# Substitutions in a minibinder against a histidine phosphatase family protein

The binder covers a highly charged surface of a histidine phosphatase family protein from Thermoproteota. The site consists mostly of loops and short stretches of helix, with arginines lying among acidic side chains, prolines and glycines. The binder has 66 residues in three helices, and its second helix makes most of the starting contacts.

Target sequence: MAVFALMRHGRAVSRDVAGGDEERWLLPEARVEVELVARVLPFKPSRVYSSPLRRARETAEIVAGVWGSRVEVVEWLAPGRLSCLELRGVELDEVVLVGHNPDLEELLACLTGGRVRLRPGGLAVVEAVEPLESTGTLLELVQPETLRRLVGGGRQA

Starting binder: MKSILERFLDILERLGEEDYGFDEDEVEDLENYYRRYIRRNGLNLDDFDEEMLADVVAEFAEERSQ

Structure prediction before any mutation:
């Protein structure tokens, strides 16, 4: 039994601004959103795994900074590489995986059998067991816009 | 000078926006989907032309509508 989080990196500058996809960096408002989401994690991450892409690394560093955890960059979180099969044998309990859609949404479907929308900076907490496929329960889904409304006071002005 | 990958990503973006009304988040998902499509089918960038890119966009759009 493992409880772990899947997090989509925060919104980043366009490919044109960064001069290519790999070095796109987080927007300032995305950094604030990621910090808010990280603060509501139901566990202290034992490890924060990150895609090698800059926007994922920056997201992972924010999460790790909130909790005093370590970031580990792994190729199996890069766009197009993550699947249920790729997770088999990974120590998942109390880790955060920072990656990309559609890989993350398809992984959630594989684990839980459900369709879950994950916005930039969004985080899903899942409980699952090996061999992972169809064994998962979605425990929490946290979207940045929900937290922004809460922190912003929810006023109707 | 853009690489072949960046040129193909530009084409995917145009097709997604023009043909399917994709927003920025959907375009990013499409671009990542393309990387996975190549990997899962054992293809190289040299294996693609614009007609094949249009087919990738259509498949992505169909999968999202399920």
């Amino acid at each position: 039994m493992a409880v772990f989080a899947l997090m989509r990196h925060g919104r980043a500058v366009s490919r044109d601004v960064a001069g290519g996809d790999e070095e796109r960096w987080l927007l300032p408002e995305a950094r604030v959103e990621v910090e808010l989401v990280a603060r509501v994690l139901p566990f202290k991450p034992s490890r924060v795994y990150s895609s090698p892409l800059r926007r994922a690394r920056e997201t992972a560093e924010i999460v790790a900074g909130v909790w005093g955890s370590r970031v580990e960059v792994v190729e199996w979180l890069a766009p197009g590489r993550l699947s249920c099969l790729e997770l088999r044998g990974v120590e998942l309990d109390e880790v955060v995986l920072v990656g990309h859609n559609p890989d993350l949404e398809e992984l959630l479907a594989c684990l839980t059998g459900g369709r879950v929308r994950l916005r930039p900076g969004g985080l899903a907490v899942v409980e699952a067991v090996e061999p992972l496929e169809s064994t998962g329960t979605l425990l929490e889904l946290v979207q940045p816009e929900t937290l922004r409304r809460l922190v912003g006071g929810g006023r109707q002005a | 000078m853009k690489s072949i990958l960046e040129r193909f990503l530009d084409i995917l973006e145009r097709l997604g926006e023009e043909d399917y009304g994709f927003d920025e988040d959907e375009v990013e998902d499409l671009e990542n989907y393309y990387r996975r499509y190549i990997r899962r089918n054992g293809l190289n960038l040299d294996d693609f032309d614009e007609e094949m890119l249009a087919d990738v966009v259509a498949e992505f759009a169909e999968e999202r509508s399920q």

All structures and outcomes described here are model predictions, and none is an experimental result. Each round applies substitutions to the working design, the best binder so far, and compares the variant with it. Residues belong to the binder unless marked as the target's.

## Round 1: R39Y + E62P

R39, in helix 2, lies against target R81 despite their shared charge, while E62, in helix 3, has no stable target contact. Applied to this binder, the pair is predicted to be detrimental to binding and is dropped. Y39 still rests on target R81, but Q66 loses its backbone hydrogen bond to target R115. Proline may distort the end of helix 3, although its effect is not isolated.

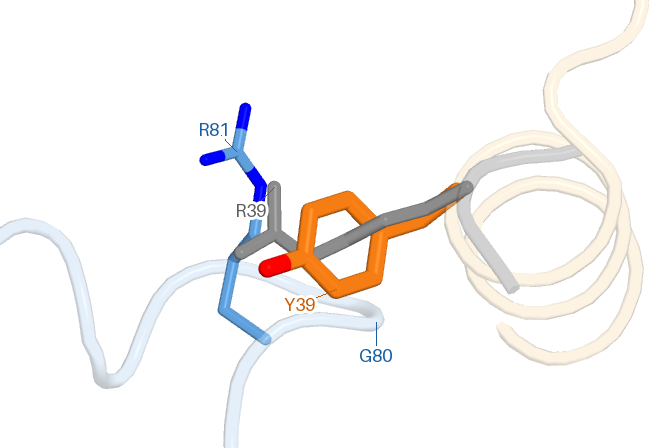
R39Y beside target G80 and R81, with the old side chain gray, the new one orange and target residues blue. Only one of the repeated predictions is pictured each time, with dashes for its possible hydrogen bonds; the text goes by what most predictions agree on, which may be fewer bonds.

## Round 2: E24D + E28Y + Y33R

In helix 2, E24 grazes target R11 and Y33 rests on target P102. E28 hydrogen-bonds to target H9 and forms salt bridges with target R24 and R55. These substitutions likely make the binder far looser, and the starting design stays. The variant cannot be placed reliably on the target. Removing a carboxylate from an arginine-rich pocket is a plausible cause, as is adding positive charge at position 33.

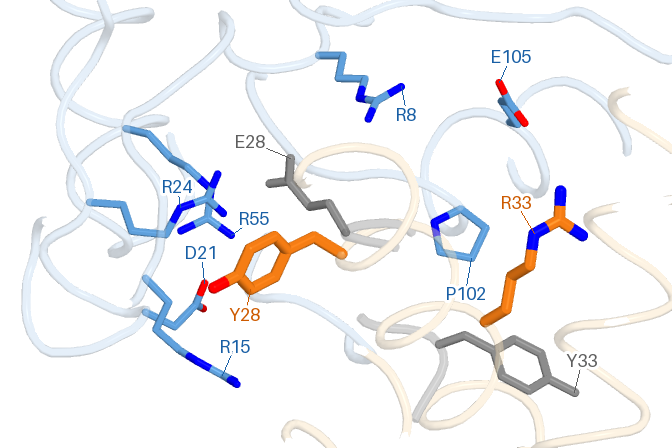
E28Y and Y33R among target R8, R15, R24, R55, P102 and E105.

## Round 3: R39W + R64A

R39 leans on target R81. R64, in helix 3, makes a backbone hydrogen bond to target R115 and sits near the like-charged target R117. Against the target, the variant is predicted to perform on par with the working design, so it is not adopted. W39 keeps the packing on target R81, while A64 has no lasting contact. Relief of charge repulsion may be small, or offset by the lost hydrogen bond.

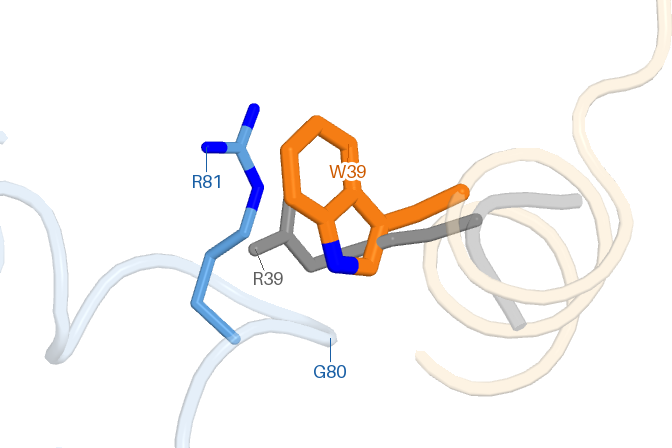
R39W beside target G80 and R81.

## Round 4: F8H + E50D

Neither F8 in helix 1 nor E50 in helix 3 touches the target consistently. In the model, the pair appears beneficial to binding, and both substitutions enter the working design. The new residues also stay off the interface, and E6 loses a hydrogen bond to the backbone of target D21. The contacts do not explain the gain.

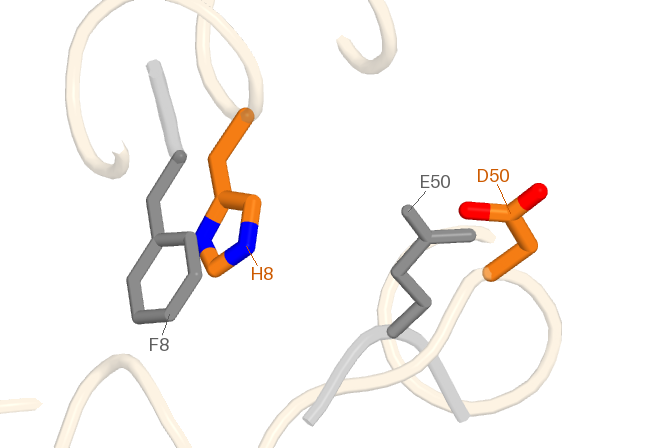
F8H and E50D, with no target residue near enough to be drawn.

## Round 5: R7Q + L9F + R39Y

In helix 1, R7 has no regular target contact and L9 packs against target R15. R39 lies on target R81 and now hydrogen-bonds to the backbone of target P79. Predicted binding goes up, and all three substitutions are carried forward.

F9 covers both R15 and D21 of the target, while E6 settles against target G20 and regains its backbone hydrogen bond. Y39 packs on target R81 without a like charge, and Q7 stays clear. Aromatic rings suit arginine side chains, which may explain the gain, but no single substitution can be credited.

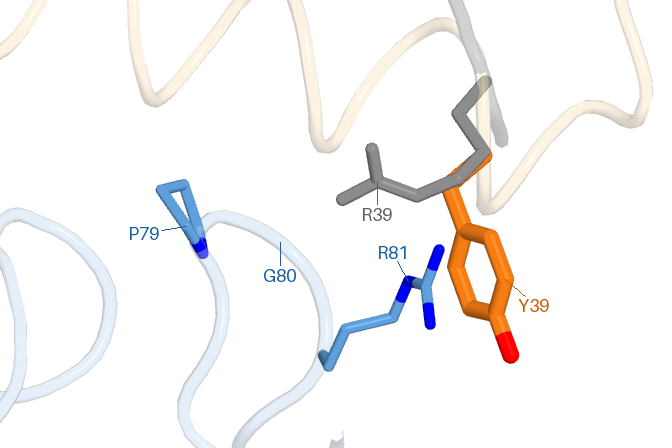
R39Y beside target P79, G80 and R81.

## Round 6: E6Q + D29H + N32Q

E6 forms a salt bridge with target R15 and contacts target G20 and D21. D29 pairs with target R8 and touches target N101. N32 rests on target P79 and hydrogen-bonds to the backbone of target N101. This variant's computed binding is far weaker than that of the working design, which is retained. No dependable bound structure emerges. Acidic partners for target arginines disappear, and the longer glutamine at 32 may misplace its amide.

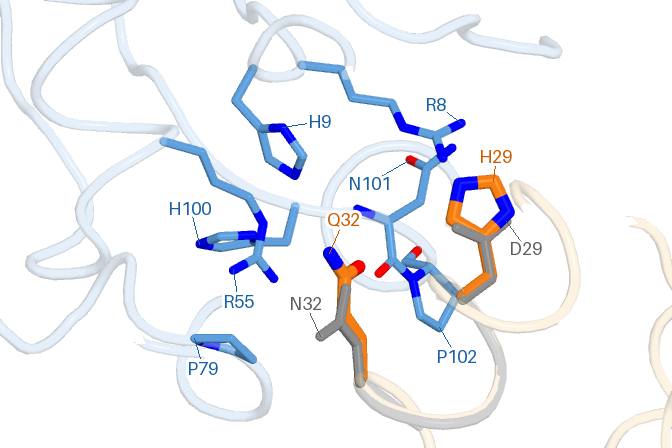
N32Q and D29H, overlaid on the earlier design's pose, near target R8, P79, N101 and P102.

## Round 7: F9A + Y39Q + R64Y

F9 covers target R15 and D21, Y39 lies on target R81, and R64 sits near target R117. Applied together, these substitutions are predicted to harm binding and are discarded. A9 reaches only target R15, and Q39 merely brushes target P79, G80 and R81. Y64 gains packing on target P102 and E106 and a hydrogen bond to the latter, which apparently does not offset the reduced packing elsewhere.

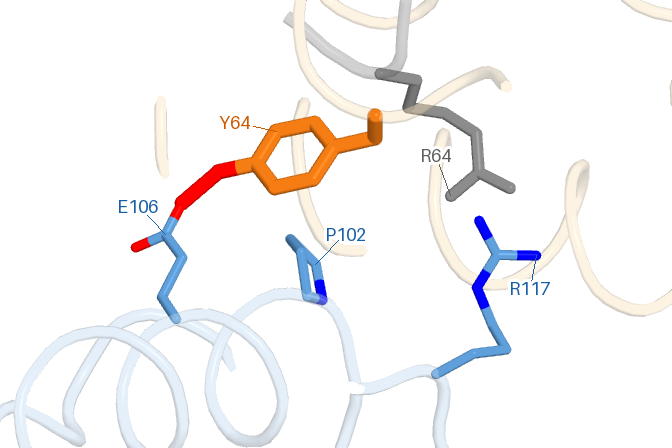
R64Y near target P102, E106 and R117.

## Round 8: F9M + Y39L + Q66R

F9 and Y39 pack around target R15 and R81, respectively, and the terminal Q66 makes a backbone hydrogen bond to target R115. The substitutions likely make the binder neither tighter nor looser, and the working design stands. M9 packs on target R15 and adds a backbone hydrogen bond, L39 lies on target G80 and R81, and R66 preserves the terminal contact. Large aliphatic side chains seem able to replace the rings.

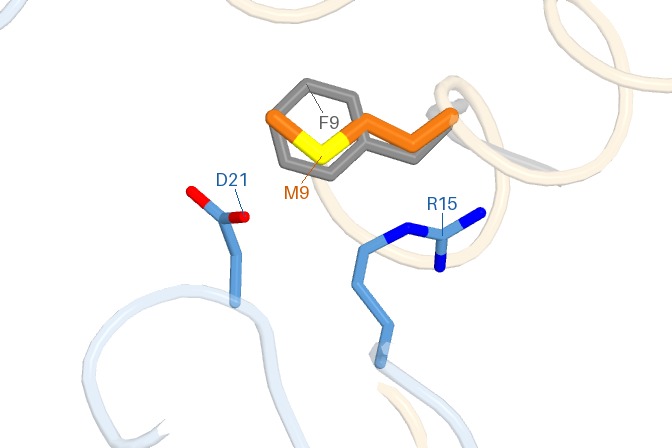
F9M beside target R15 and D21.

## Round 9: D29P + Y33I + R36Q

D29 pairs with target R8, and Y33 starts out against target P102. R36 rests on target G80 and forms salt bridges with target D103 and E106. The variant performs far worse in the prediction and is set aside. Its position on the target is uncertain. Proline probably disrupts the middle of helix 2, and glutamine cannot replace the charge that complements the target's acidic patch.

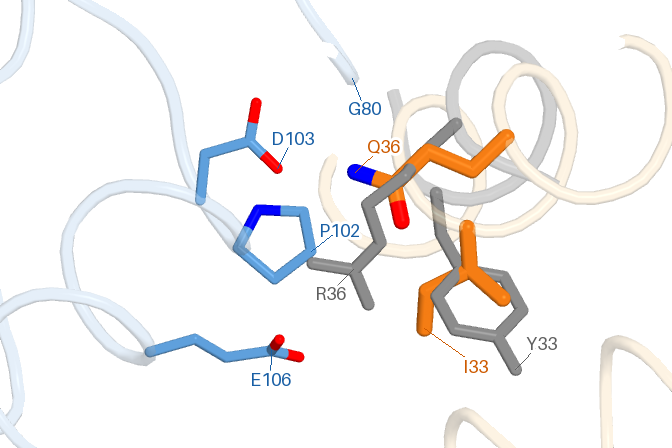
R36Q and Y33I, overlaid on the earlier design's pose, near target G80, P102, D103 and E106.

## Round 10: F9S + E13K + D25F

F9 packs on target R15 and D21, and E13 forms a salt bridge with target R15. D25 pairs with target R11 and R119 and touches target P120. The combination appears strongly detrimental to modelled binding and is not kept. S9 and K13 only skim target R15, while F25 lies on target R11 and P120 without the salt bridges. The likely cost is lost packing and charge pairing around these arginines.

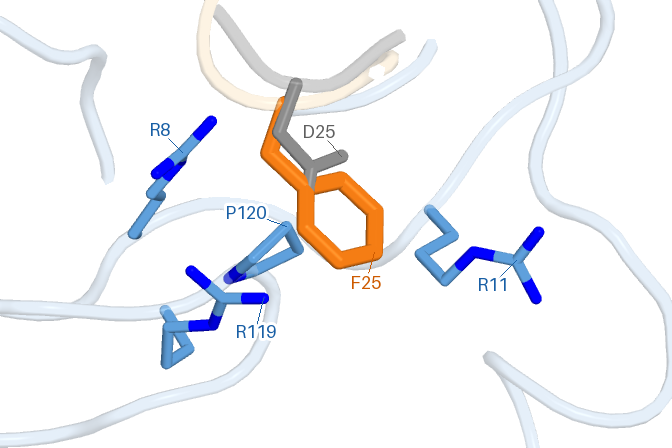
D25F among target R8, R11, R119 and P120.

## Round 11: E6R + N32F

E6 pairs with target R15, and N32 sits between target P79 and the backbone of target N101. Predicted binding drops sharply, leaving the working design unchanged. The model finds no convincing arrangement of the complex. R6 would bring a like charge toward target R15, and F32 would put a bulky ring where an amide makes a hydrogen bond. Either could be responsible.

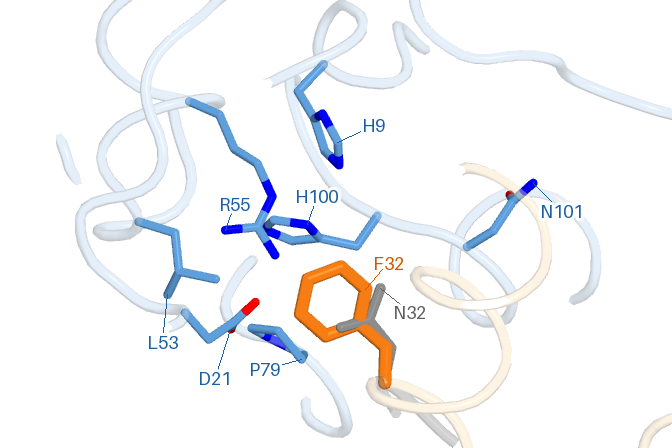
N32F among target H9, R55, P79, H100 and N101.

## Round 12: F9P + E18Q + D47E

F9 covers target R15 and D21, whereas E18 in helix 1 and D47 in a loop have no persistent target contacts. Binding of this variant is predicted to be much weaker, and it is rejected. The binder has no well-defined placement. Proline is the likeliest cause, since it removes the ring and interrupts backbone hydrogen bonding within helix 1.

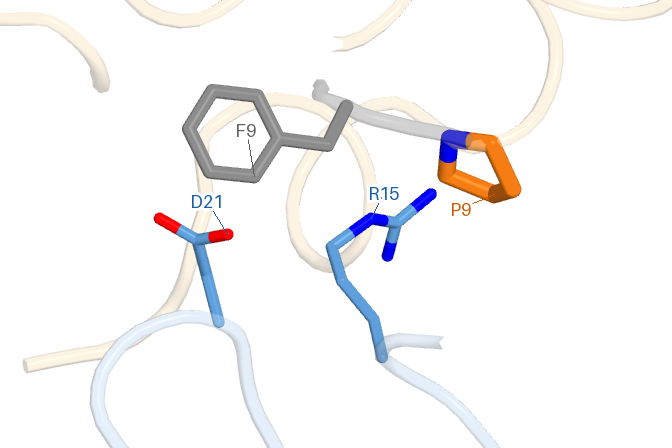
F9P, overlaid on the earlier design's pose, beside target R15 and D21.

## Round 13: E24L + D25K + R36E

E24 lightly touches target R11, D25 pairs with target R11 and R119, and R36 pairs with target D103 and E106. For this binder, the set is predicted to be highly detrimental and is dropped. No trustworthy bound pose results. The charge reversals probably turn attraction into repulsion, with K25 facing arginines and E36 facing carboxylates.

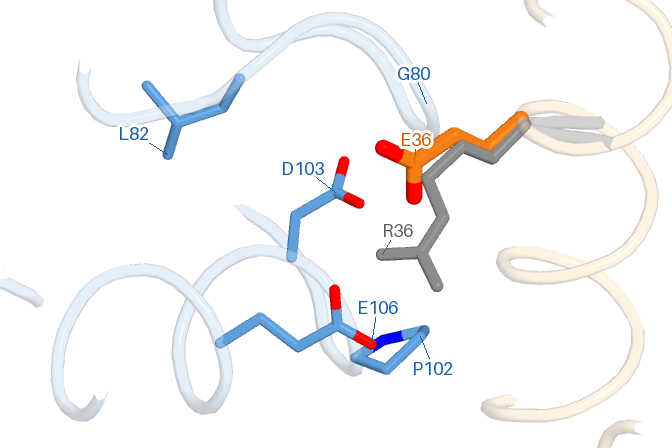
R36E, overlaid on the earlier design's pose, near target G80, P102, D103 and E106.

## Round 14: Y39R + E63A

Y39 rests on target R81, and E63 in helix 3 lies near the like-charged target E106. The pair likely leaves the binder about as tight as the working design, which stays in place. The restored R39 packs on target R81 and hydrogen-bonds to the backbone of target G80, while A63 makes no regular contact. One like-charge pairing replaces another, so the effects may cancel or simply be small.

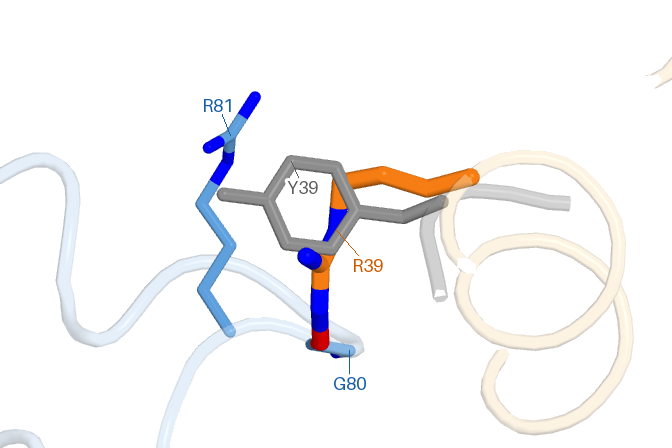
Y39R beside target G80 and R81.

## Round 15: D19N + D29Q + E31I

D19, in helix 1, is off the interface. D29 pairs with target R8 and touches target N101. E31 packs and forms a salt bridge with target R15, but lies near the acidic target D21. The variant is predicted to perform better and becomes the working design.

N19 stays off the interface, Q29 keeps the contact with target N101, and I31 packs on target R15 without repelling target D21. D25 and E28 now pair with target R8, as D25 leaves target R11 and P120, and K2 loses a salt bridge with target D16. The gain may come from shedding poorly placed charge while other carboxylates still satisfy target R8 and R15.

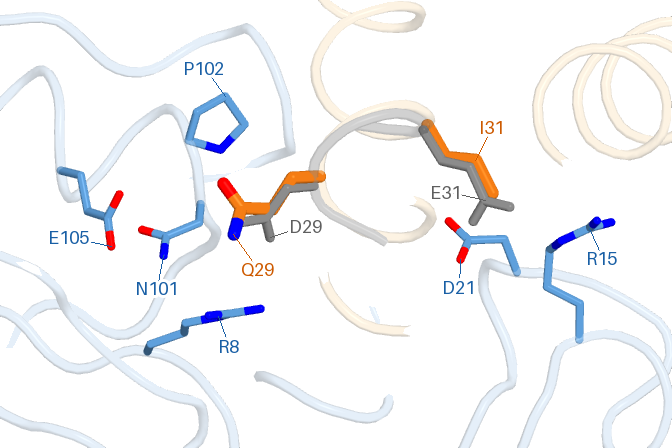
D29Q and E31I near target R8, R15, D21, N101 and E105.

## Round 16: R35Y + E63Y

R35, in helix 2, forms salt bridges with target D21 and E22 and rests on target P79. E63 is close to target E106. The pair appears inconsequential for predicted binding and is not carried forward. Y35 stays on target P79 and hydrogen-bonds to target D21. Y63 packs on target P102 and E106 and hydrogen-bonds to the latter. These contacts may balance the lost salt bridges.

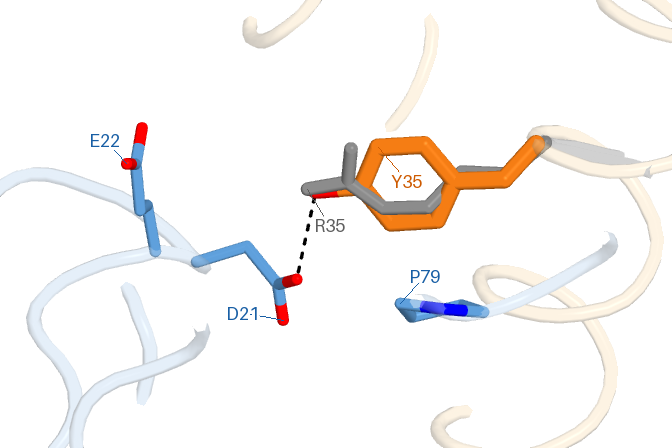
R35Y beside target D21, E22 and P79.

## Round 17: E18A + R35Y + E63Y

E18 has no stable target contact, R35 pairs with target D21 and E22, and E63 neighbors target E106. Computed binding stays about level, so the working design remains. The tyrosines repeat their contacts from round 16, and A18 makes none. Because only E18A separates the two variants, this substitution seems to matter little.

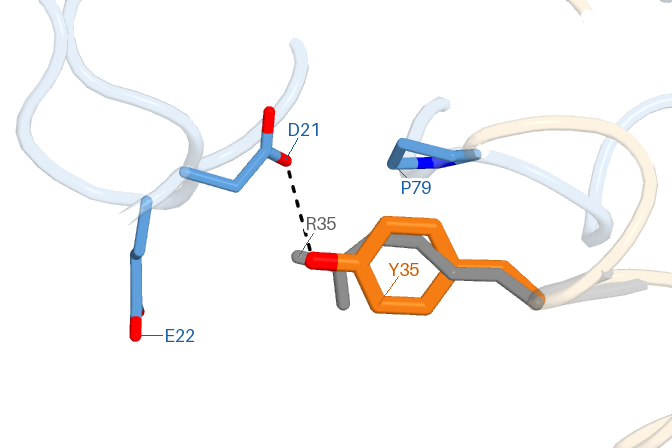
R35Y, in the variant that includes E18A, beside target D21, E22 and P79.

## Round 18: D25Y + N32S + R40H

D25 pairs with target R8, N32 contacts target P79 and the backbone of target N101, and R40 grazes target L82 and S83. The variant's expected binding is far weaker than that of the working design, and it is discarded. Its bound pose is unresolved. Tyrosine removes a salt bridge, and serine may be too short to reproduce the asparagine's hydrogen bond.

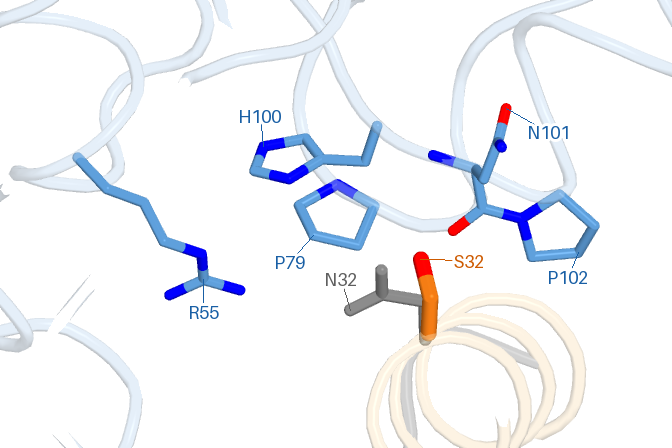
N32S, overlaid on the earlier design's pose, near target R55, P79, H100, N101 and P102.

## The final design

The best design comes from round 15 and carries R7Q + F8H + L9F + D19N + D29Q + E31I + R39Y + E50D. It is predicted to bind far better than the starting design, with a confidently modelled interface.

Final binder: MKSILEQHFDILERLGEENYGFDEDEVEQLINYYRRYIYRNGLNLDDFDDEMLADVVAEFAEERSQ

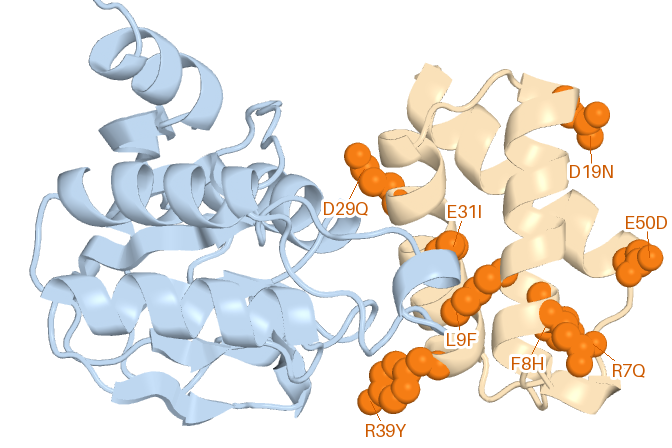
The final complex, with the target pale blue, the binder pale orange and side chains that differ from the start as orange spheres.

## What this target wants from a binder

The predictions favor a charge-matched helix 2, with acidic D25 and E28 facing target R8, E28 also reaching target R24 and R55, and basic R36 facing target D103 and E106. Between them, N32 fits against target P79 and the backbone of target N101. Every variant altering one of these positions, or Y33, fares far worse, although each carries other substitutions too.

Around target R15, the predictions favor acidic E6, D10 and E13 together with hydrophobic packing from I31 and a large residue at 9, such as phenylalanine or methionine. Not every salt bridge is needed, since neutral Q29 and I31 belong to the best design. Position 39 accepts several large side chains that pack on target R81, while 35, 63 and 64 tolerate change without a clear gain.

The predictions argue against prolines within helices, small residues at 9, replacement of N32, and loss or reversal of charge at 6, 13, 25, 28 and 36.